# A Nanobody Against a Phage Tail Assembly Protein

The target is a phage tail assembly protein from Acetobacteraceae, possibly a single domain of it.

Target sequence: MTKKNVKVIKFDEIEVGGVKYDNVTVRKPTFGEKYLPQKKFKTTPPSPEEFLDYQIQLACKITDLPVEVFMQLESNVGEEIIDFLN

Starting nanobody: QVQLQESGGGLVQAGGSLRLSCAVSGSVSSIKFVDWYRQAPGKQRELVASLLLGDILGYADSVKGRFTITRDNAKNTVYLQMNSLKPEDTAVYYCHAGTVLDYIRGPGAGYWGQGTQVTVSS

Modelled complex:
């Protein structure tokens, strides 16, 4: 029996370093993946910029996307990934 | 859509206490942060307390130890308990709430309540 904690998101093809990407599987982060990086926040609550960086790093970790690919996604795709994570 | 309604403001003597409420209605599951701001006359709106992702708490230095932000998930309400009130706490208090992306975009994004007046007399 498989829990519904994974999402597949399709997007317009992106090519980086000769590798082509057109979808991603997004899983839920583990406790450690989600909470350990929060200990590094410089302020509490974090600034918007620091919180965005946290979200990007988490998204890349749980998708296995290179950060360069993630940063080229159309904004609605990146937002969909972030919404699923939270 | 989300609606925010503040309540609990009023006139109180210095040293007194008030509890503000921010009732959240509509698409409440989308709300990932609730912040309290205040604005005194002629001053910029300032962050007072923050509750992010349900467990990341922050307070302005001027209110630490006196104010406490809490939530009641059954009532979809966030509270600001304000103790040891000072005349300098006099302001309109606003709740601000939204998604993770609203937090990242800043105060121009997300939802705002209409505010509740707190007046602290000496």
């Amino acid at each position: 029996m498989t829990k519904k904690n994974v999402k597949v998101i399709k997007f317009d093809e992106i090519e980086v370093g000769g590798v082509k990407y057109d979808n991603v599987t997004v899983r839920k982060p583990t406790f450690g993946e989600k909470y350990l990086p929060q200990k590094k926040f410089k302020t509490t609550p974090p600034s918007p910029e620091e919180f965005l960086d946290y979200q990007i790093q988490l998204a890349c970790k749980i998708t296995d996307l290179p950060v360069e690919v993630f940063m080229q996604l159309e904004s609605n795709v990146g937002e969909e990934i972030i919404d699923f994570l939270n | 859509q989300v609606q925010l309604q503040e309540s609990g403001g009023g006139l109180v003597q210095a040293g007194g206490s008030l509890r503000l409420s921010c009732a959240v209605s509509g698409s409440v599951s989308s709300i990932k942060f609730v912040d309290w701001y205040r604005q005194a006359p002629g001053k910029q709106r300032e962050l007072v307390a923050s509750l992010l992702l349900g467990d990341i708490l922050g307070y302005a230095d001027s209110v630490k130890g006196r104010f406490t932000i809490t939530r009641d998930n059954a009532k979809n309400t966030v509270y600001l308990q304000m103790n040891s009130l000072k005349p300098e706490d006099t302001a309109v208090y606003y709740c601000h709430a939204g998604t993770v992306l609203d937090y990242i975009r800043g105060p121009g994004a997300g939802y705002w309540g209409q505010g509740t007046q707190v007046t602290v007399s000496s």

The target site combines a loop containing P45 and P46, a helical surface bearing F51, L52 and Q55, and a C-terminal stretch with E79, I82 and N86. The nanobody approaches it mainly through its CDR2 and CDR3 loops. Numbering is sequential along each chain, not by an antibody scheme.

All structures and effects on binding here are computed, not measured. Each mutant is compared with the parent, the best design so far, and every edit is to the binder.

## 1. L52→V and Y103→I

With L52→V in CDR2 and Y103→I in CDR3, computed binding goes down sharply. In the parent, both residues touch target F51, binder L52 also meets target P46, and Y103 hydrogen-bonds to that proline's backbone. Valine is shorter and isoleucine has no hydroxyl, but the mutant cannot be placed reliably, so these explanations remain tentative.

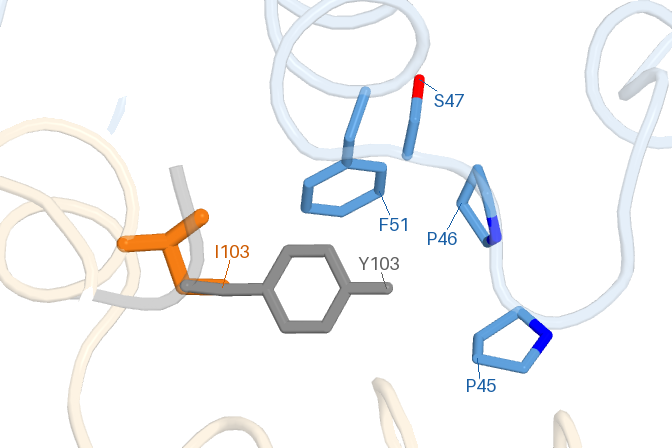
Y103→I laid onto the parent's pose near target P46 and F51, with the old side chain gray, the new one orange and target residues blue. Only one of the repeated predictions is pictured each time, with dashes for its possible hydrogen bonds; a bond that most other predictions lack is treated as absent in the text.

## 2. D55→Q and L57→V

These CDR2 edits send computed binding far down. Binder D55 and L57 originally only graze target Y35 and T44, respectively. Both replacements reach target F51, and V57 also meets target P46, but in a different pose, so the new contacts are not simple additions to the old interface.

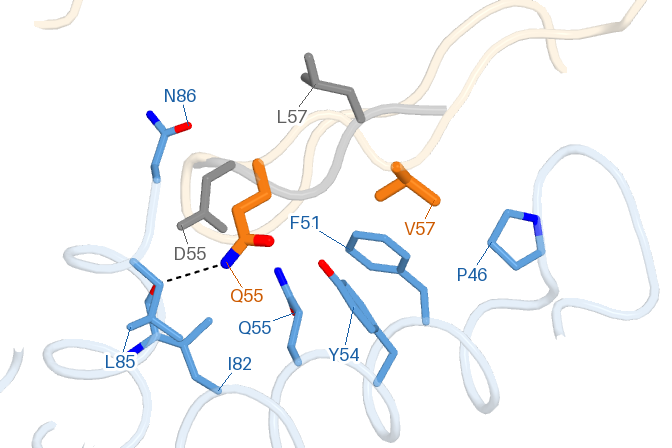
D55→Q and L57→V near target P46 and F51, with the parent laid onto the new pose.

## 3. S50→K and I104→V

Computed binding goes down with S50→K in CDR2 and I104→V in CDR3. Lysine keeps serine's contact with target P45 but brings a charge beside a nonpolar ring. Valine, a carbon smaller than isoleucine, holds target L52 and loses F51. Either change could be responsible.

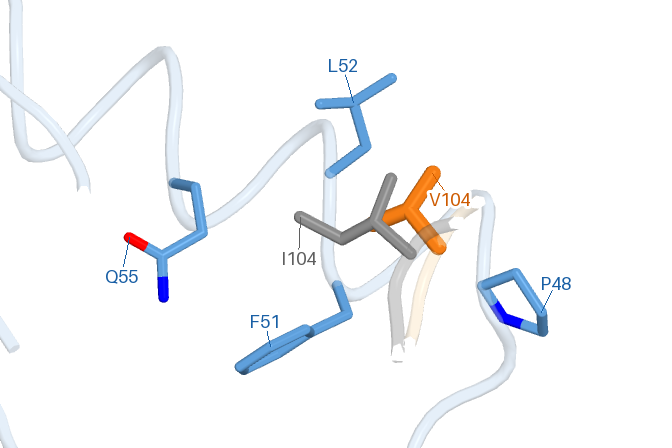
I104→V beside target F51 and L52.

## 4. I56→L and Y59→F

This CDR2 pair takes computed binding up. Where I56 touches target P45, leucine spans T44 and P45, and binder L52 now reaches that proline too. Position 59 has no lasting contact before or after. Leucine branches farther from the backbone and may fit the loop better, though its effect is not isolated. Both edits enter the parent.

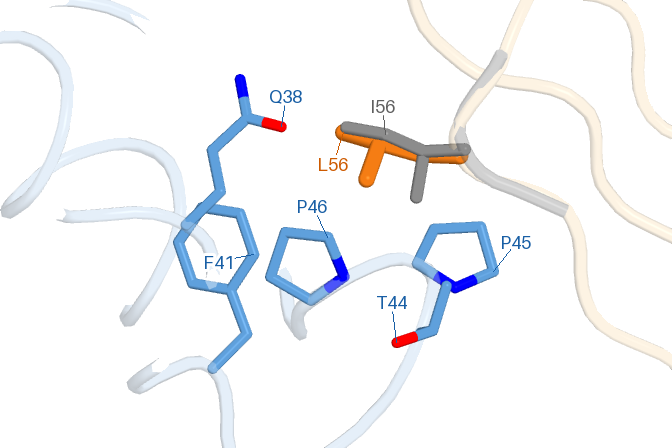
I56→L against target T44 and P45.

## 5. D55→V and L56→I

A large drop in computed binding follows these CDR2 edits. V55 lies against target Y35, which aspartate only brushes. Isoleucine at 56 trades target T44 and P45 for F41, and binder L52 also loses P45. A looser grip on the loop may outweigh the new hydrophobic contacts.

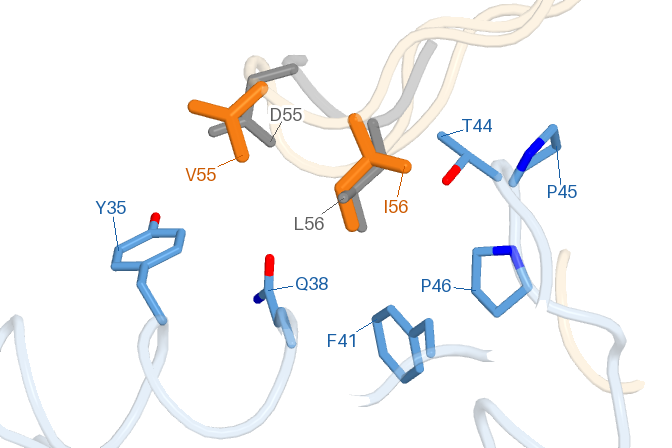
L56→I and D55→V near target Y35, F41, T44 and P45.

## 6. L57→T and I104→F

Computed binding falls steeply. In CDR2, position 57 still only skims the target loop. In CDR3, phenylalanine keeps target L52 but exchanges F51 for P48 and E49, while binder V100 and Y103 gain target I82 and P48, respectively. The ring may be too bulky for isoleucine's place beside target F51.

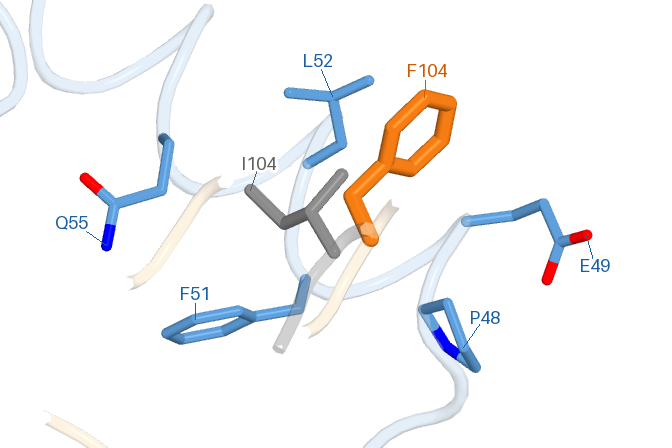
I104→F among target P48, E49, F51 and L52.

## 7. L52→F and I104→V

Here computed binding goes down by a wide margin. Binder F52 retains target P45, P46 and F51, and V104 retains target F51 and L52. The loss appears nearby, where binder L56 leaves target T44 and P45, perhaps because the larger ring crowds CDR2.

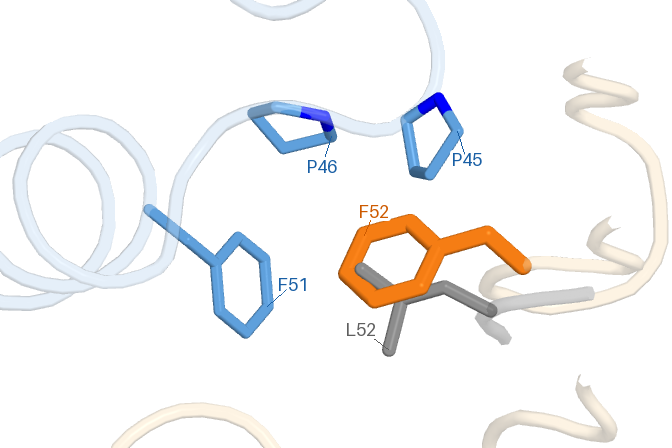
L52→F against target P45, P46 and F51.

## 8. L53→G and L56→F

Editing these CDR2 leucines lowers computed binding greatly. Glycine gives up L53's contact with target F51 and makes the backbone more flexible. F56 leaves target T44, keeps P45 and adds Q38, F41 and P46. Wider coverage there may not repay the loss at target F51.

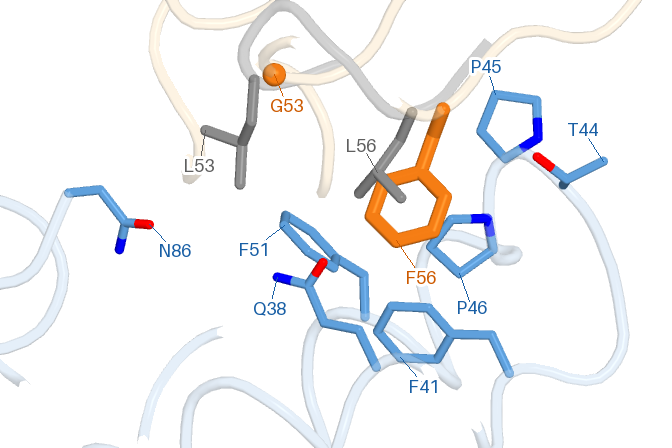
L56→F and L53→G near target F41, P45, P46 and F51.

## 9. V100→Q and Y103→R

With these CDR3 edits, computed binding goes far down. The parent's V100 sits against target F51, Q55 and N86, while Y103 joins F51 to the target's P46 backbone. No dependable pose emerges for the mutant. Polar and charged replacements plausibly make poor partners for the target's aromatic ring.

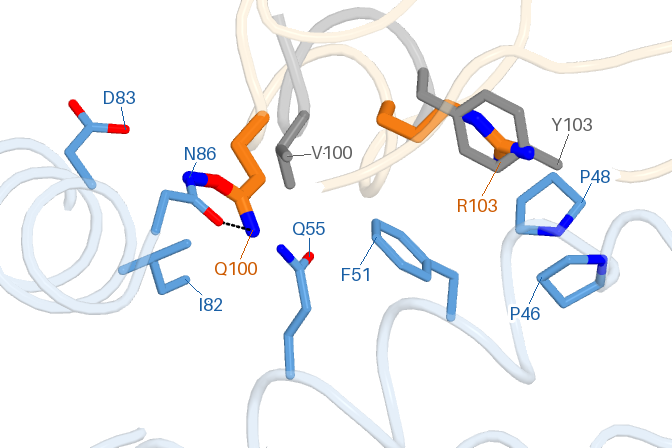
V100→Q and Y103→R near target P46, F51, Q55 and N86.

## 10. L52→N and L101→F

Computed binding drops heavily. In CDR3, F101 keeps leucine's partners, target E79 and I82. In CDR2, N52 abandons target P45, P46 and F51 to hydrogen-bond with N86. The pose shifts: new contacts include a salt bridge from binder D55 to target K34, but binder L53 and L56 lose their partners. Nonpolar packing at 52 may help position the whole loop.

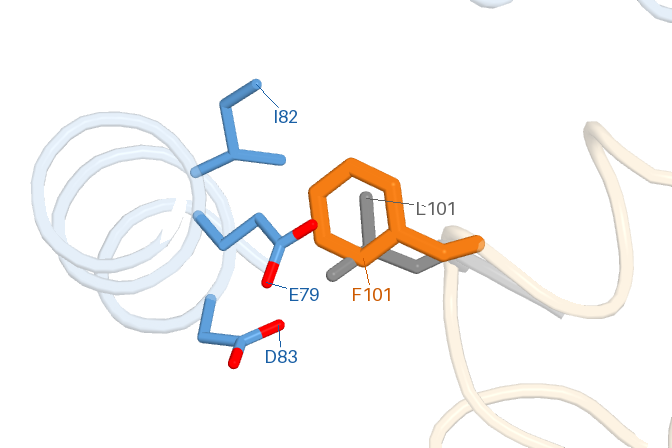
L101→F beside target E79 and I82.

## 11. G58→M and R105→N

The pair brings computed binding down markedly. In CDR2, methionine turns glycine's glancing approach into contact with target P45. In CDR3, short, neutral asparagine loses arginine's salt bridge to target E79. Losing either the charge pair or glycine's backbone freedom could be costly.

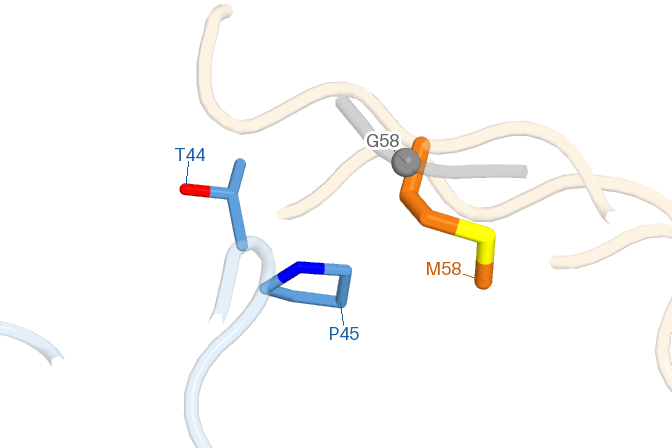
G58→M near target T44 and P45.

## 12. L53→Y and L57→I

Computed binding goes up with these CDR2 edits. Binder L53 touches only target F51; tyrosine keeps it, extends to K34 and Q38, and hydrogen-bonds to Q55 and N86. A ring tipped with a hydroxyl suits this mixed nonpolar and polar surface. Position 57 remains marginal, making tyrosine the likelier contributor. Both edits are carried forward.

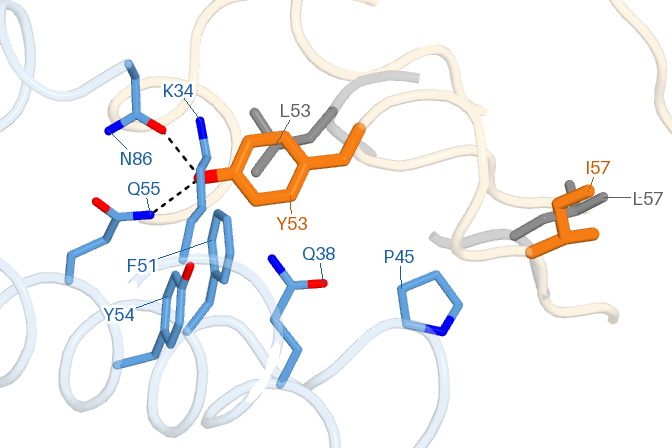
L53→Y and L57→I with target K34, Q38, F51, Q55 and N86.

## 13. L52→F and I57→L

These CDR2 edits push computed binding far down. Binder F52 keeps target F51 but exchanges P45 and P46 for N86, while the once peripheral position 57 meets target P46 and F51. Binder Y53 loses target K34, F51 and its hydrogen bond to Q55, suggesting that the rearrangement unseats it.

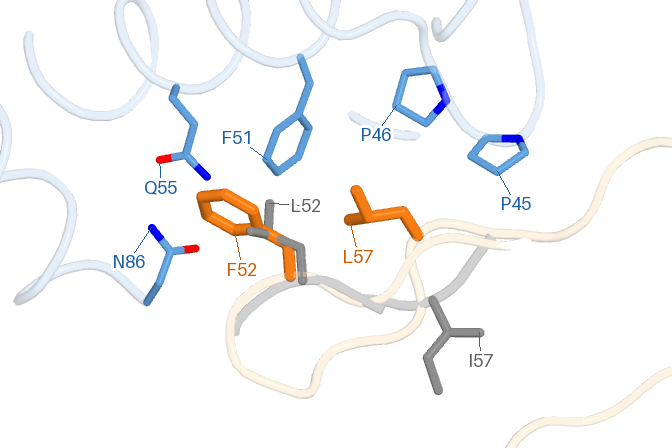
L52→F and I57→L near target P46, F51 and N86, with the parent laid onto the new pose.

## 14. L101→R and I104→R

Two arginines in CDR3 take computed binding steeply down, and the mutant's placement is uncertain. The parent's L101 contacts target E79 and I82, and I104 contacts target F51 and L52. Despite the nearby acid, these largely hydrophobic spots probably accommodate charge poorly.

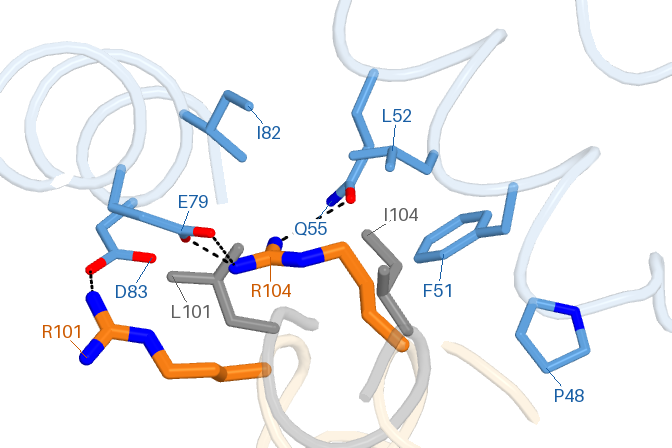
I104→R and L101→R near target F51, L52, E79 and I82.

## 15. I57→L and R105→M

Computed binding goes down. CDR2 position 57 stays at the fringe of target T44 and P45. In CDR3, methionine is long but uncharged, and nothing replaces the salt bridge to target E79, which is the likelier cause.

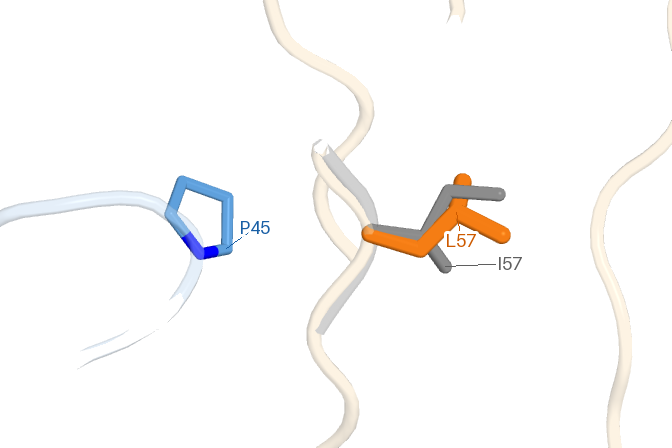
I57→L near target P45.

## 16. L52→F and V100→L

The result is a large fall in computed binding. Binder F52 keeps leucine's partners, while in CDR3 the longer L100 loses target Q55. Binder Y53 gains a hydrogen bond to target K34 but loses F51 and Q55, and the bond from binder K32 to the target's N86 backbone disappears. Added bulk around target F51 may displace these neighbours.

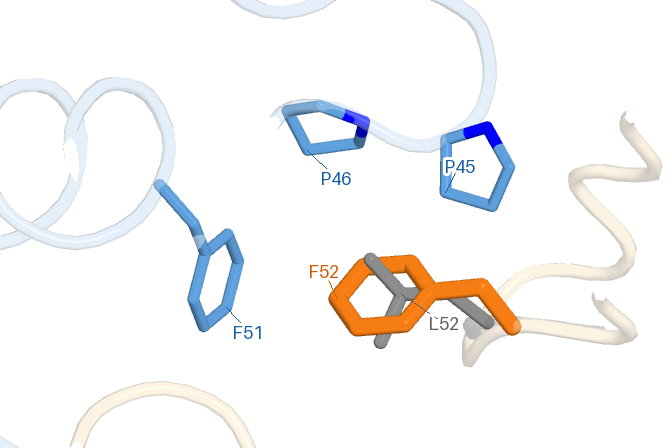
L52→F beside target P45, P46 and F51.

## 17. S50→G and Y53→L

These CDR2 edits reduce computed binding. Glycine has only slight contact with serine's partner, target P45. L53 retains target F51 but lacks tyrosine's reach and hydrogen bonds, and binder L56 loses a contact with target F41. This supports a role for Y53 without isolating it.

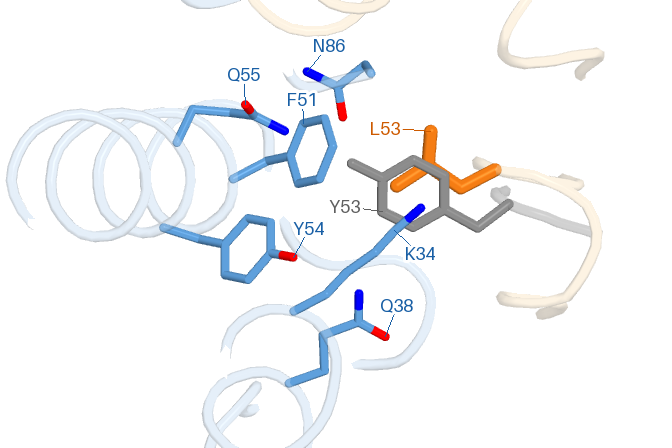
Y53→L among target K34, Q38, F51, Q55 and N86.

## 18. G58→Q and I104→T

Computed binding goes down substantially. In CDR2, Q58 reaches target P45, which glycine hardly meets, and in CDR3, T104 keeps target F51 and L52. The contacts do not explain the drop; a hydroxyl on a hydrophobic patch or the loss of glycine might.

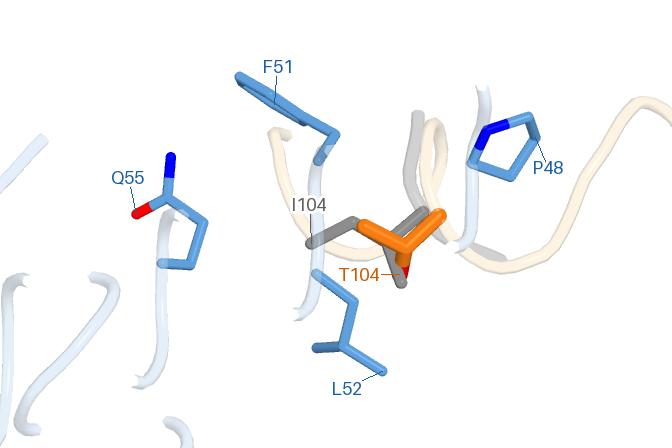
I104→T against target F51 and L52.

## What the target wants

The best design is mutant 12, carrying L53→Y, I56→L, L57→I and Y59→F. Its computed binding is far above the starting nanobody's, and its interface is predicted with confidence.

Final sequence: QVQLQESGGGLVQAGGSLRLSCAVSGSVSSIKFVDWYRQAPGKQRELVASLLYGDLIGFADSVKGRFTITRDNAKNTVYLQMNSLKPEDTAVYYCHAGTVLDYIRGPGAGYWGQGTQVTVSS

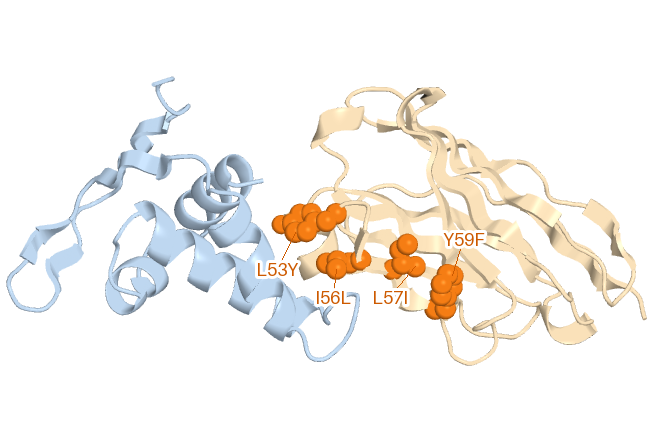
The final complex, with the target pale blue, the binder pale orange and side chains that differ from the start as orange spheres.

The predictions favor a close-fitting cluster around target F51: aliphatic side chains at binder L52, V100 and I104, and tyrosines at 53 and 103. Binder Y53 also hydrogen-bonds to target Q55 and N86, and Y103 to the target's P46 backbone.

Around this centre, they favor a small serine at binder 50 and leucine at 56 against the target's proline loop, and leucine at 101 against target I82. Binder R105 supplies a positive charge for target E79, and K32 in CDR1 bonds to the target's N86 backbone.

Because edits come in pairs, individual preferences are inferences. The predictions argue against phenylalanine at binder 52, resizing I104, polar or charged replacements in the hydrophobic cluster, filling G58 and neutralizing R105. Extra contacts appear to be a poor bargain when they displace those already made with target F51 and the proline loop.